Shaping a minibinder against a bacterial MIF

The surface this binder covers on macrophage migration inhibitory factor (MIF) from Pseudomonadota is a patch of aromatic strand residues bordered by polar and charged loops. Every structure here is a prediction, and every verdict on binding is computed from those models rather than measured.

Target sequence: MAFITIQTNAGISKEVQKEISDGIGKAVSLIPHQSADSILIVFDDNKAMYYQGDEPVALITVRAFGNENYIGYREFCSQINQILHRTLPIASGRIFVEFCDINAFGMGAFYAER

Starting binder, 63 residues: SGKARRNRRILRALQEALEVMHEYYLSGEISRELLEMTKEDFRGMGEELGLSAAAEAIARRLQ

The binder's first helix runs past MIF's H33, D37, S38, F65, F105, M107 and F110. A loop near MIF's E68 and R114 leads into the second helix, which lies along target residues 109 to 113. All substitutions are in the binder, and each step is compared with the incumbent, the best design so far.

Step 1. What does A17→N do in the first helix?

Result: Predicted binding is about the same. Asparagine keeps alanine's contacts with MIF's F105 and F110, and also meets the target's M1, hydrogen bonding to its backbone. Elsewhere, binder R12 loses its salt bridge to MIF's D37, so the changes may cancel. Alanine stays.

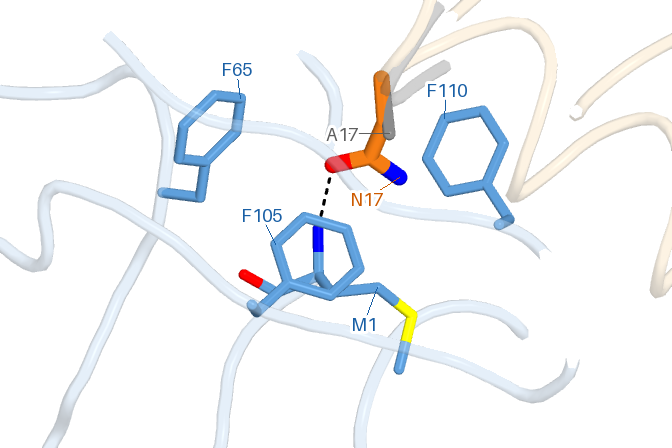
A17→N beside MIF's M1, F65, F105 and F110, with the old side chain gray, the new one orange and target residues blue. Throughout, dashed lines are the polar contacts of just the one model drawn; only those that persist from model to model count as bonds in the text.

Step 2. How does A13→D/Y24→E fare, also in the first helix?

Result: A predicted loss, with no reliable placement of the binder. A13 sat against MIF's S38, while Y24 lay on its F65, E68 and R114 and hydrogen bonded to E68. The new acids would be near the target's D37 and E68, so either could be repelled.

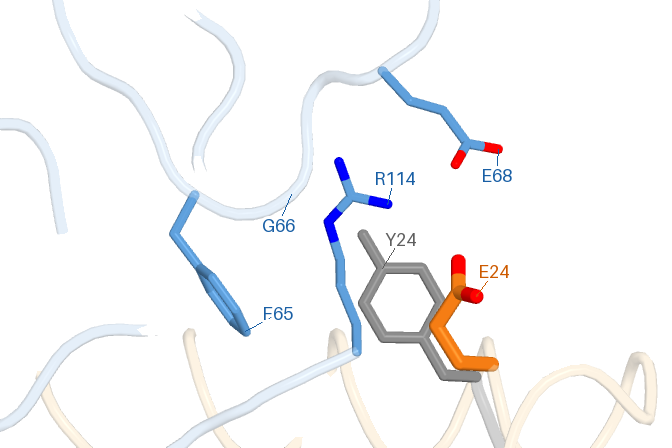
Y24→E with MIF's F65, G66, E68 and R114.

Step 3. What follows from M21→R/T38→V, one substitution in each helix?

Result: The predicted loss is large, and the docking uncertain. M21 nestled against MIF's F65, A112 and E113, a partly greasy spot that may suit a charge poorly. T38 touched the target's F110 and hydrogen bonded to the backbone of Y111, which valine's side chain cannot do. Either could be responsible.

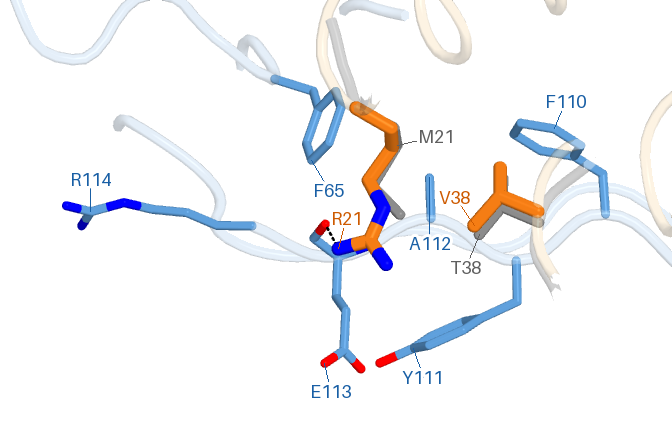
M21→R/T38→V with MIF's F65 and residues F110 to R114.

Step 4. What about shortening a first-helix acid with E16→D?

Result: The prediction hardly moves. Glutamate rested on MIF's H33, whereas aspartate only grazes it, and binder R12's salt bridge to the target's D37 lapses. Neither contact seems essential here. Glutamate stays.

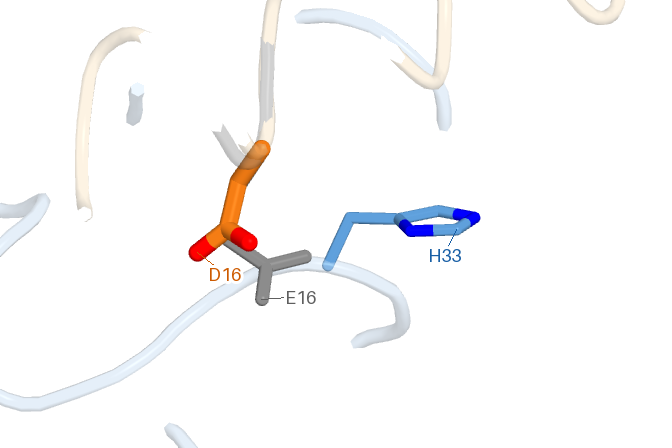
E16→D next to MIF's H33.

Step 5. Does F42→Y matter in the second helix?

Result: No clear predicted change. Both rings lie against MIF's F110, suggesting room for the hydroxyl but no use for it. Binder Y24 slips off the target's F65, and the incumbent stands.

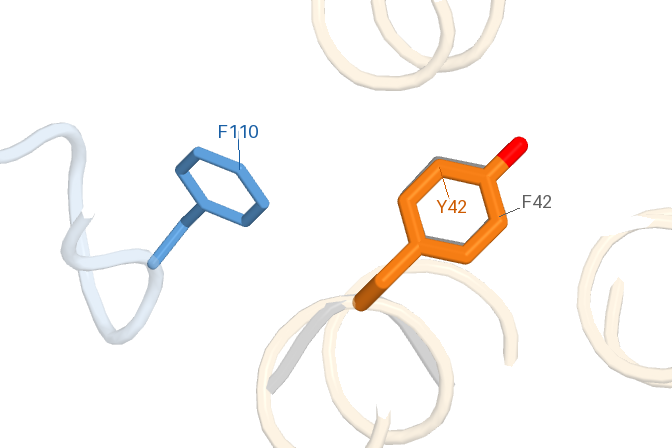
F42→Y next to MIF's F110.

Step 6. How does E29→K/D41→Q, in the loop and second helix, compare?

Result: It gives a predicted loss and no dependable pose. E29 was close to MIF's like-charged E68, so lysine looks reasonable there. D41 touched the target's A109 and F110 and hydrogen bonded to the Y111 backbone. The longer, neutral glutamine may spoil that fit, though the pair leaves the cause open.

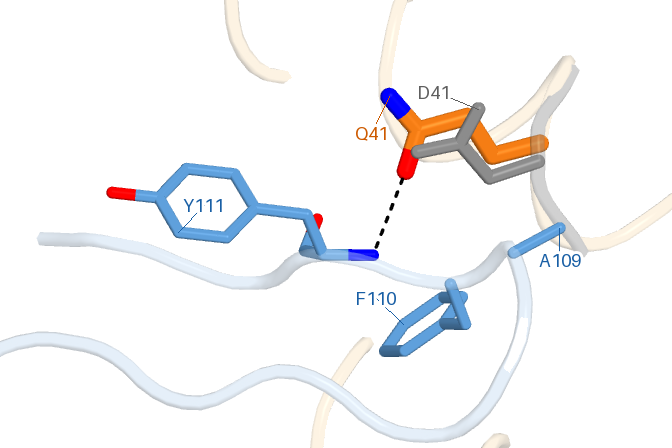
D41→Q with MIF's A109, F110 and Y111.

Step 7. What happens with E16→T/L18→H in the first helix?

Result: A large predicted loss follows, and the model cannot settle the binder's position. E16 leaned on MIF's H33, and L18 only brushed its F110. Those modest contacts explain little. Threonine's weak helix preference or a polar histidine replacing leucine might disturb the binder's own fold.

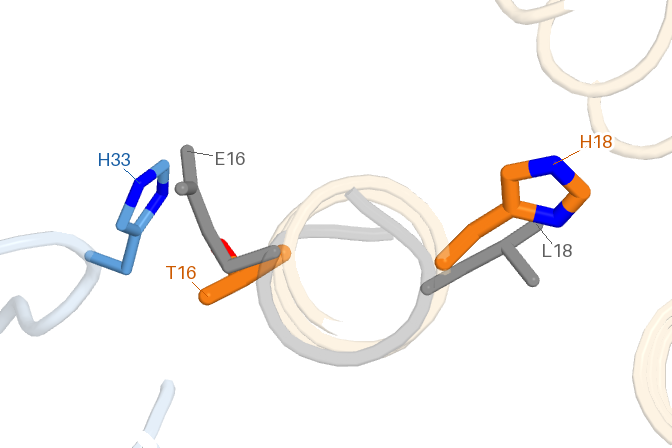
E16→T/L18→H near MIF's H33, with the variant laid onto the earlier design's pose.

Step 8. What does T38→I do alone?

Result: The model predicts a loss, with no trustworthy complex. Isoleucine is bulkier than threonine and lacks a hydroxyl to offer the backbone of MIF's Y111. A small polar residue seems to fit better beside the target's F110, which may also bear on step 3.

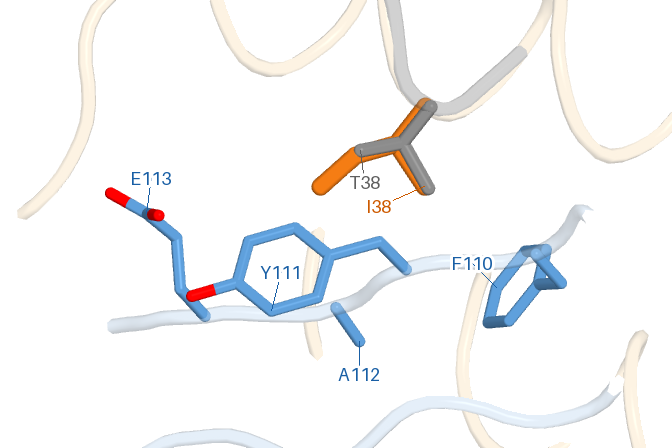
T38→I with MIF's F110, Y111, A112 and E113.

Step 9. What comes of L34→K in the second helix?

Result: A predicted gain. Leucine simply lay against MIF's E113. Lysine keeps that contact, adds a salt bridge to the same glutamate and hydrogen bonds to the backbone of the target's R114. A long chain with a positive tip plausibly suits this acidic edge. K34 joins the incumbent.

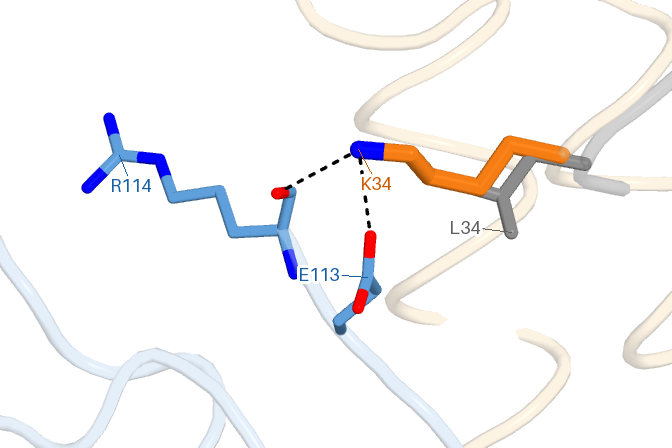
L34→K with MIF's E113 and R114.

Step 10. And I30→M, in the loop?

Result: This is a predicted loss. Methionine still touches MIF's R114, but binder M21 leaves the target's E113, K34 loses its backbone hydrogen bond to R114, and M45 leaves the target's A109. The stiffer, branched isoleucine may help hold both helices in place.

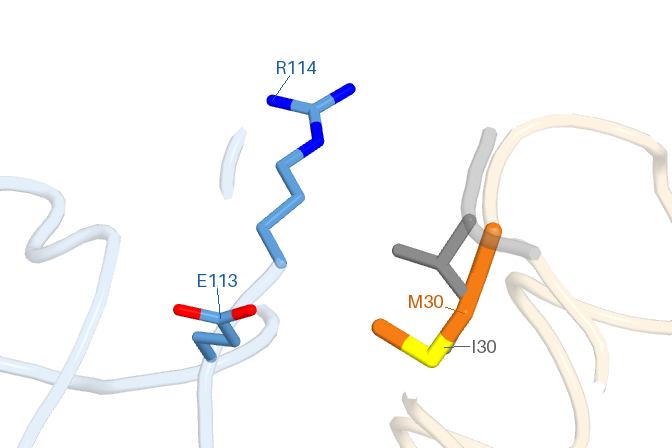
I30→M with MIF's E113 and R114.

Step 11. What is the effect of removing first-helix charges with E16→N/E19→S?

Result: Predicted binding stays level. Asparagine rests on MIF's H33 as glutamate did, while serine gives up E19's faint touch on that histidine. Neither acid appears necessary, and the incumbent is unchanged.

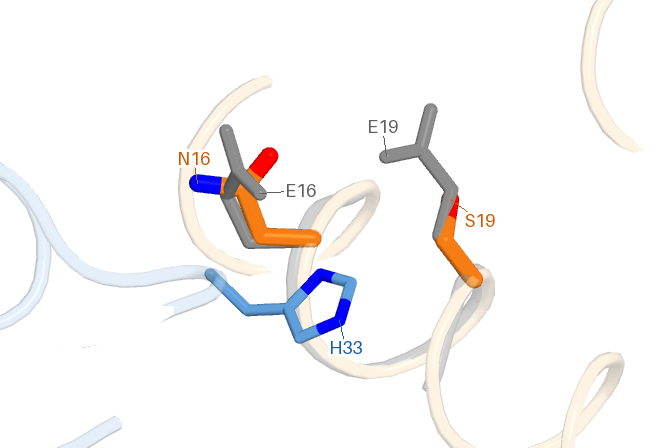
E16→N/E19→S near MIF's H33.

Step 12. How does E19→M/M21→R fare in the same helix?

Result: It brings a large predicted loss. M19 settles against MIF's H33, to which binder E16 now hydrogen bonds. R21 keeps the target's A112 and E113 and bonds to the E113 backbone, but abandons F65. Binder I30 and K34 lose their packing on MIF's R114 and E113, respectively, and E29 moves away from the target's E68. Arginine, shared with step 3, may be prying this region apart, although it is never tested alone.

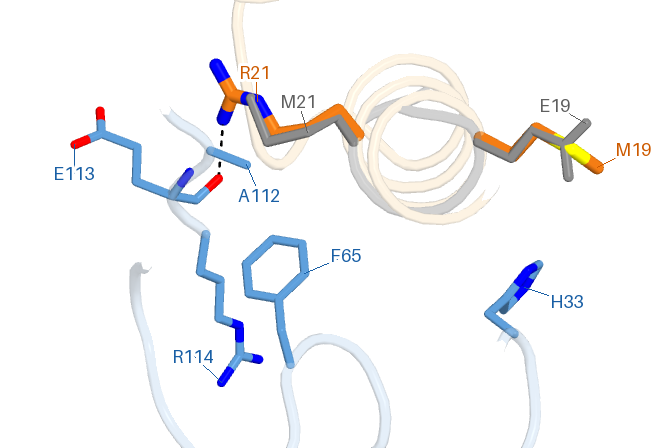
E19→M/M21→R with MIF's H33, F65, A112, E113 and R114.

Step 13. What does L14→N do in the first helix?

Result: The predicted loss is large, and no convincing pose remains. Leucine lay against MIF's M107 and F110. Asparagine is similar in size but polar, and these greasy neighbours offer its amide little, so L14 is probably a hydrophobic anchor.

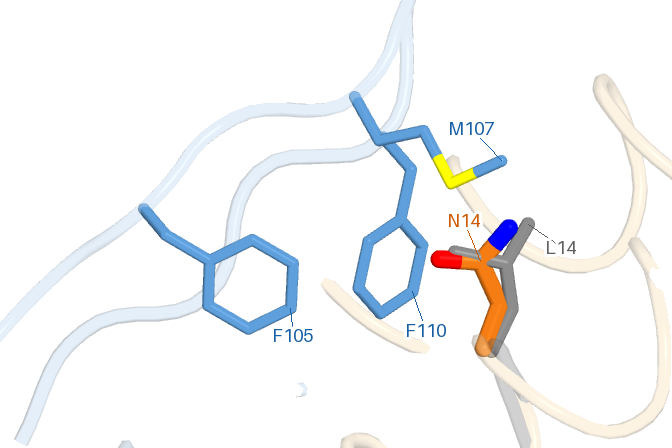
L14→N with MIF's F105, M107 and F110.

Step 14. What about R12→H/E16→M, a helical turn apart?

Result: Together they give a predicted gain. Histidine replaces arginine's salt bridge to MIF's D37 with a hydrogen bond. Methionine extends position 16's reach from the target's H33 to Q34 and S35. Broader coverage of this loop may help, but the credit belongs to the pair, and both are carried forward.

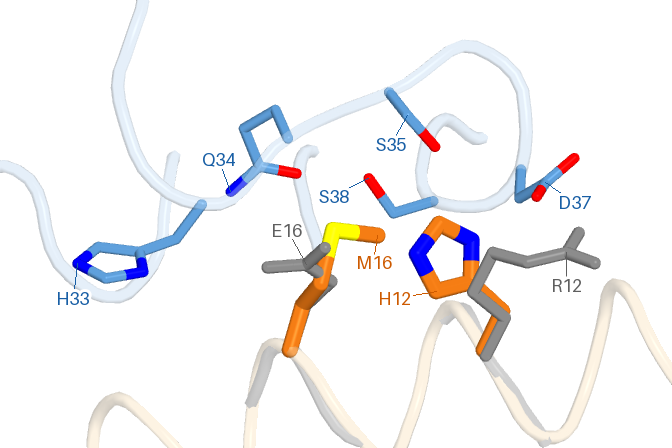
R12→H/E16→M with MIF's H33, Q34, S35, D37 and S38.

Step 15. How does R9→Q/T38→I, spanning both helices, compare?

Result: Predicted binding suffers a large loss. Glutamine still touches MIF's D37 but cannot keep R9's salt bridge. Isoleucine retains the target's F110 and A112 but drops the hydrogen bond to the Y111 backbone. T38→I already hurts alone in step 8, so R9's share is uncertain.

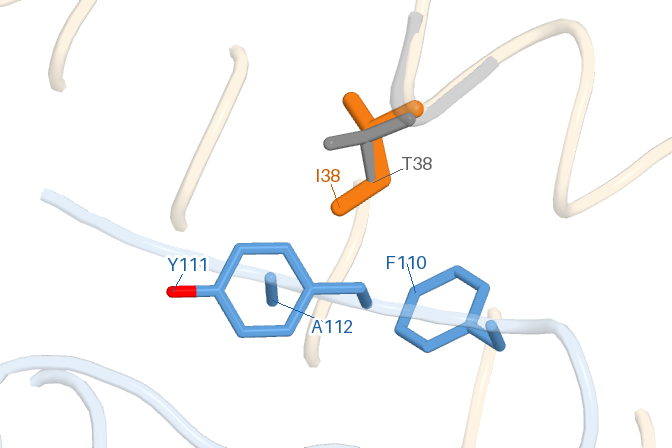
T38→I with MIF's F110, Y111 and A112.

Step 16. What follows from L11→F/M37→R, one in each helix?

Result: A predicted gain, and both enter the incumbent. Neither position contacts MIF consistently before or after, so the contacts do not explain it. Binder T38 even loses its hydrogen bond to the target's Y111, suggesting that this bond alone does not account for the preference for threonine.

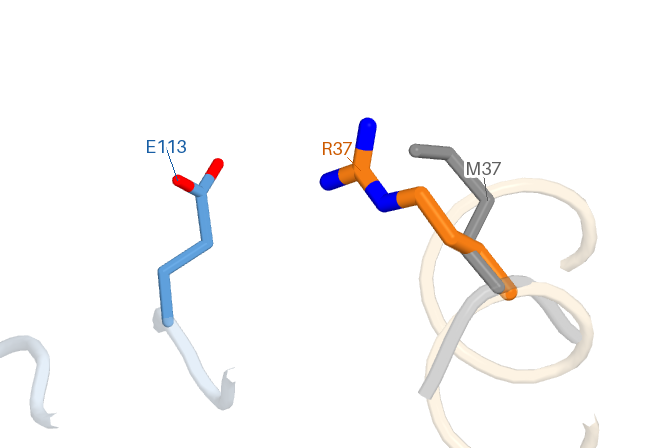
M37→R with MIF's E113.

Step 17. What happens with serine in both helices, H12→S/F42→S?

Result: The outcome is a large predicted loss, with the binding position in doubt. H12 hydrogen bonded to MIF's D37, and F42 lay against its F110. Serine may be too short for the former role and cannot replace a ring in the latter. Either shortfall could matter.

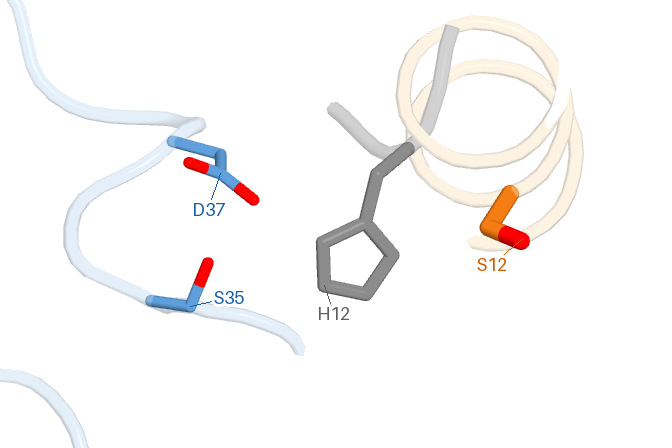
H12→S with MIF's S35 and D37, the variant laid onto the earlier design's pose.

Step 18. What does M16→Q/E29→K do in the first helix and loop?

Result: Predicted binding is essentially unchanged. Glutamine still touches MIF's H33 and Q34, and hydrogen bonds to S35 and the H33 backbone. Lysine gains a salt bridge to the target's E68 but forfeits the one E29 has by now formed with R114. These look like even trades, which shifts suspicion for step 6 toward D41→Q. The incumbent stays.

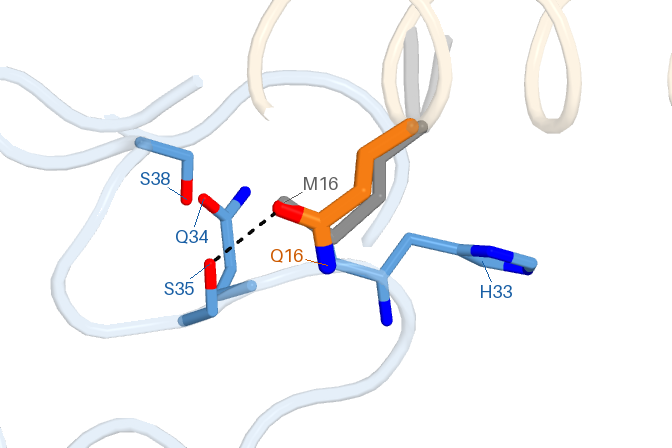
M16→Q with MIF's H33, Q34, S35 and S38.

Step 19. How does I10→L/H12→K fare in the first helix?

Result: The model returns a large predicted loss. Leucine meets MIF's M107 as isoleucine did, but lysine, despite its charge, scarcely reaches the target's D37. Losing histidine's hydrogen bond is the visible change, though leucine's different shape could contribute.

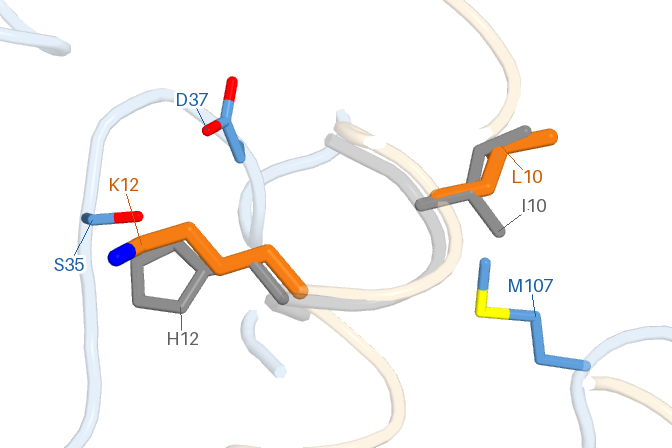
I10→L/H12→K with MIF's S35, D37 and M107.

The best design overall comes from step 16 and carries L11→F/R12→H/E16→M/L34→K/M37→R. It shows a large predicted gain over the start, with a confidently modelled interface.

Final binder: SGKARRNRRIFHALQMALEVMHEYYLSGEISREKLERTKEDFRGMGEELGLSAAAEAIARRLQ

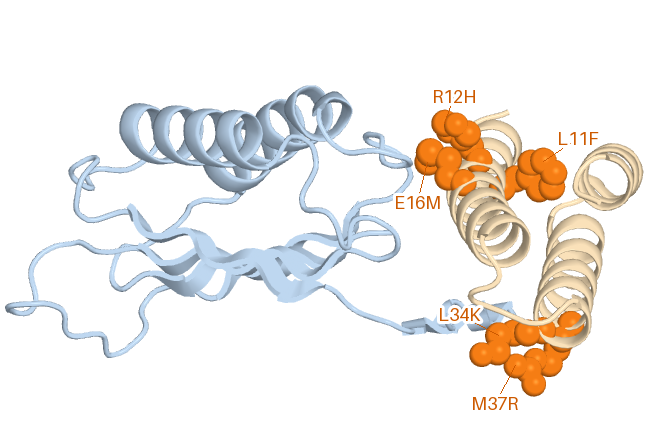
The final complex, with MIF pale blue, the binder pale orange and side chains that differ from the start as orange spheres.

The predictions favor a hydrophobic centre with well-matched polar edges. Binder L14 covers MIF's M107 and F110, and position 42 accepts phenylalanine or tyrosine against F110. Paired substitutions suggest, less firmly, keeping M21 and Y24 on the target's F65. Along MIF's residues 109 to 114, the models favor branched I30, positive K34 beside E113, small polar T38 and probably D41. Near the target's D37 they lean toward R9 and H12, while position 16 tolerates several side chains, with methionine or glutamine reaching furthest along MIF's H33 to S35. The predictions argue against asparagine at binder position 14, methionine at 30 and isoleucine at 38, and more tentatively against arginine at 21 or acids at 13 and 24.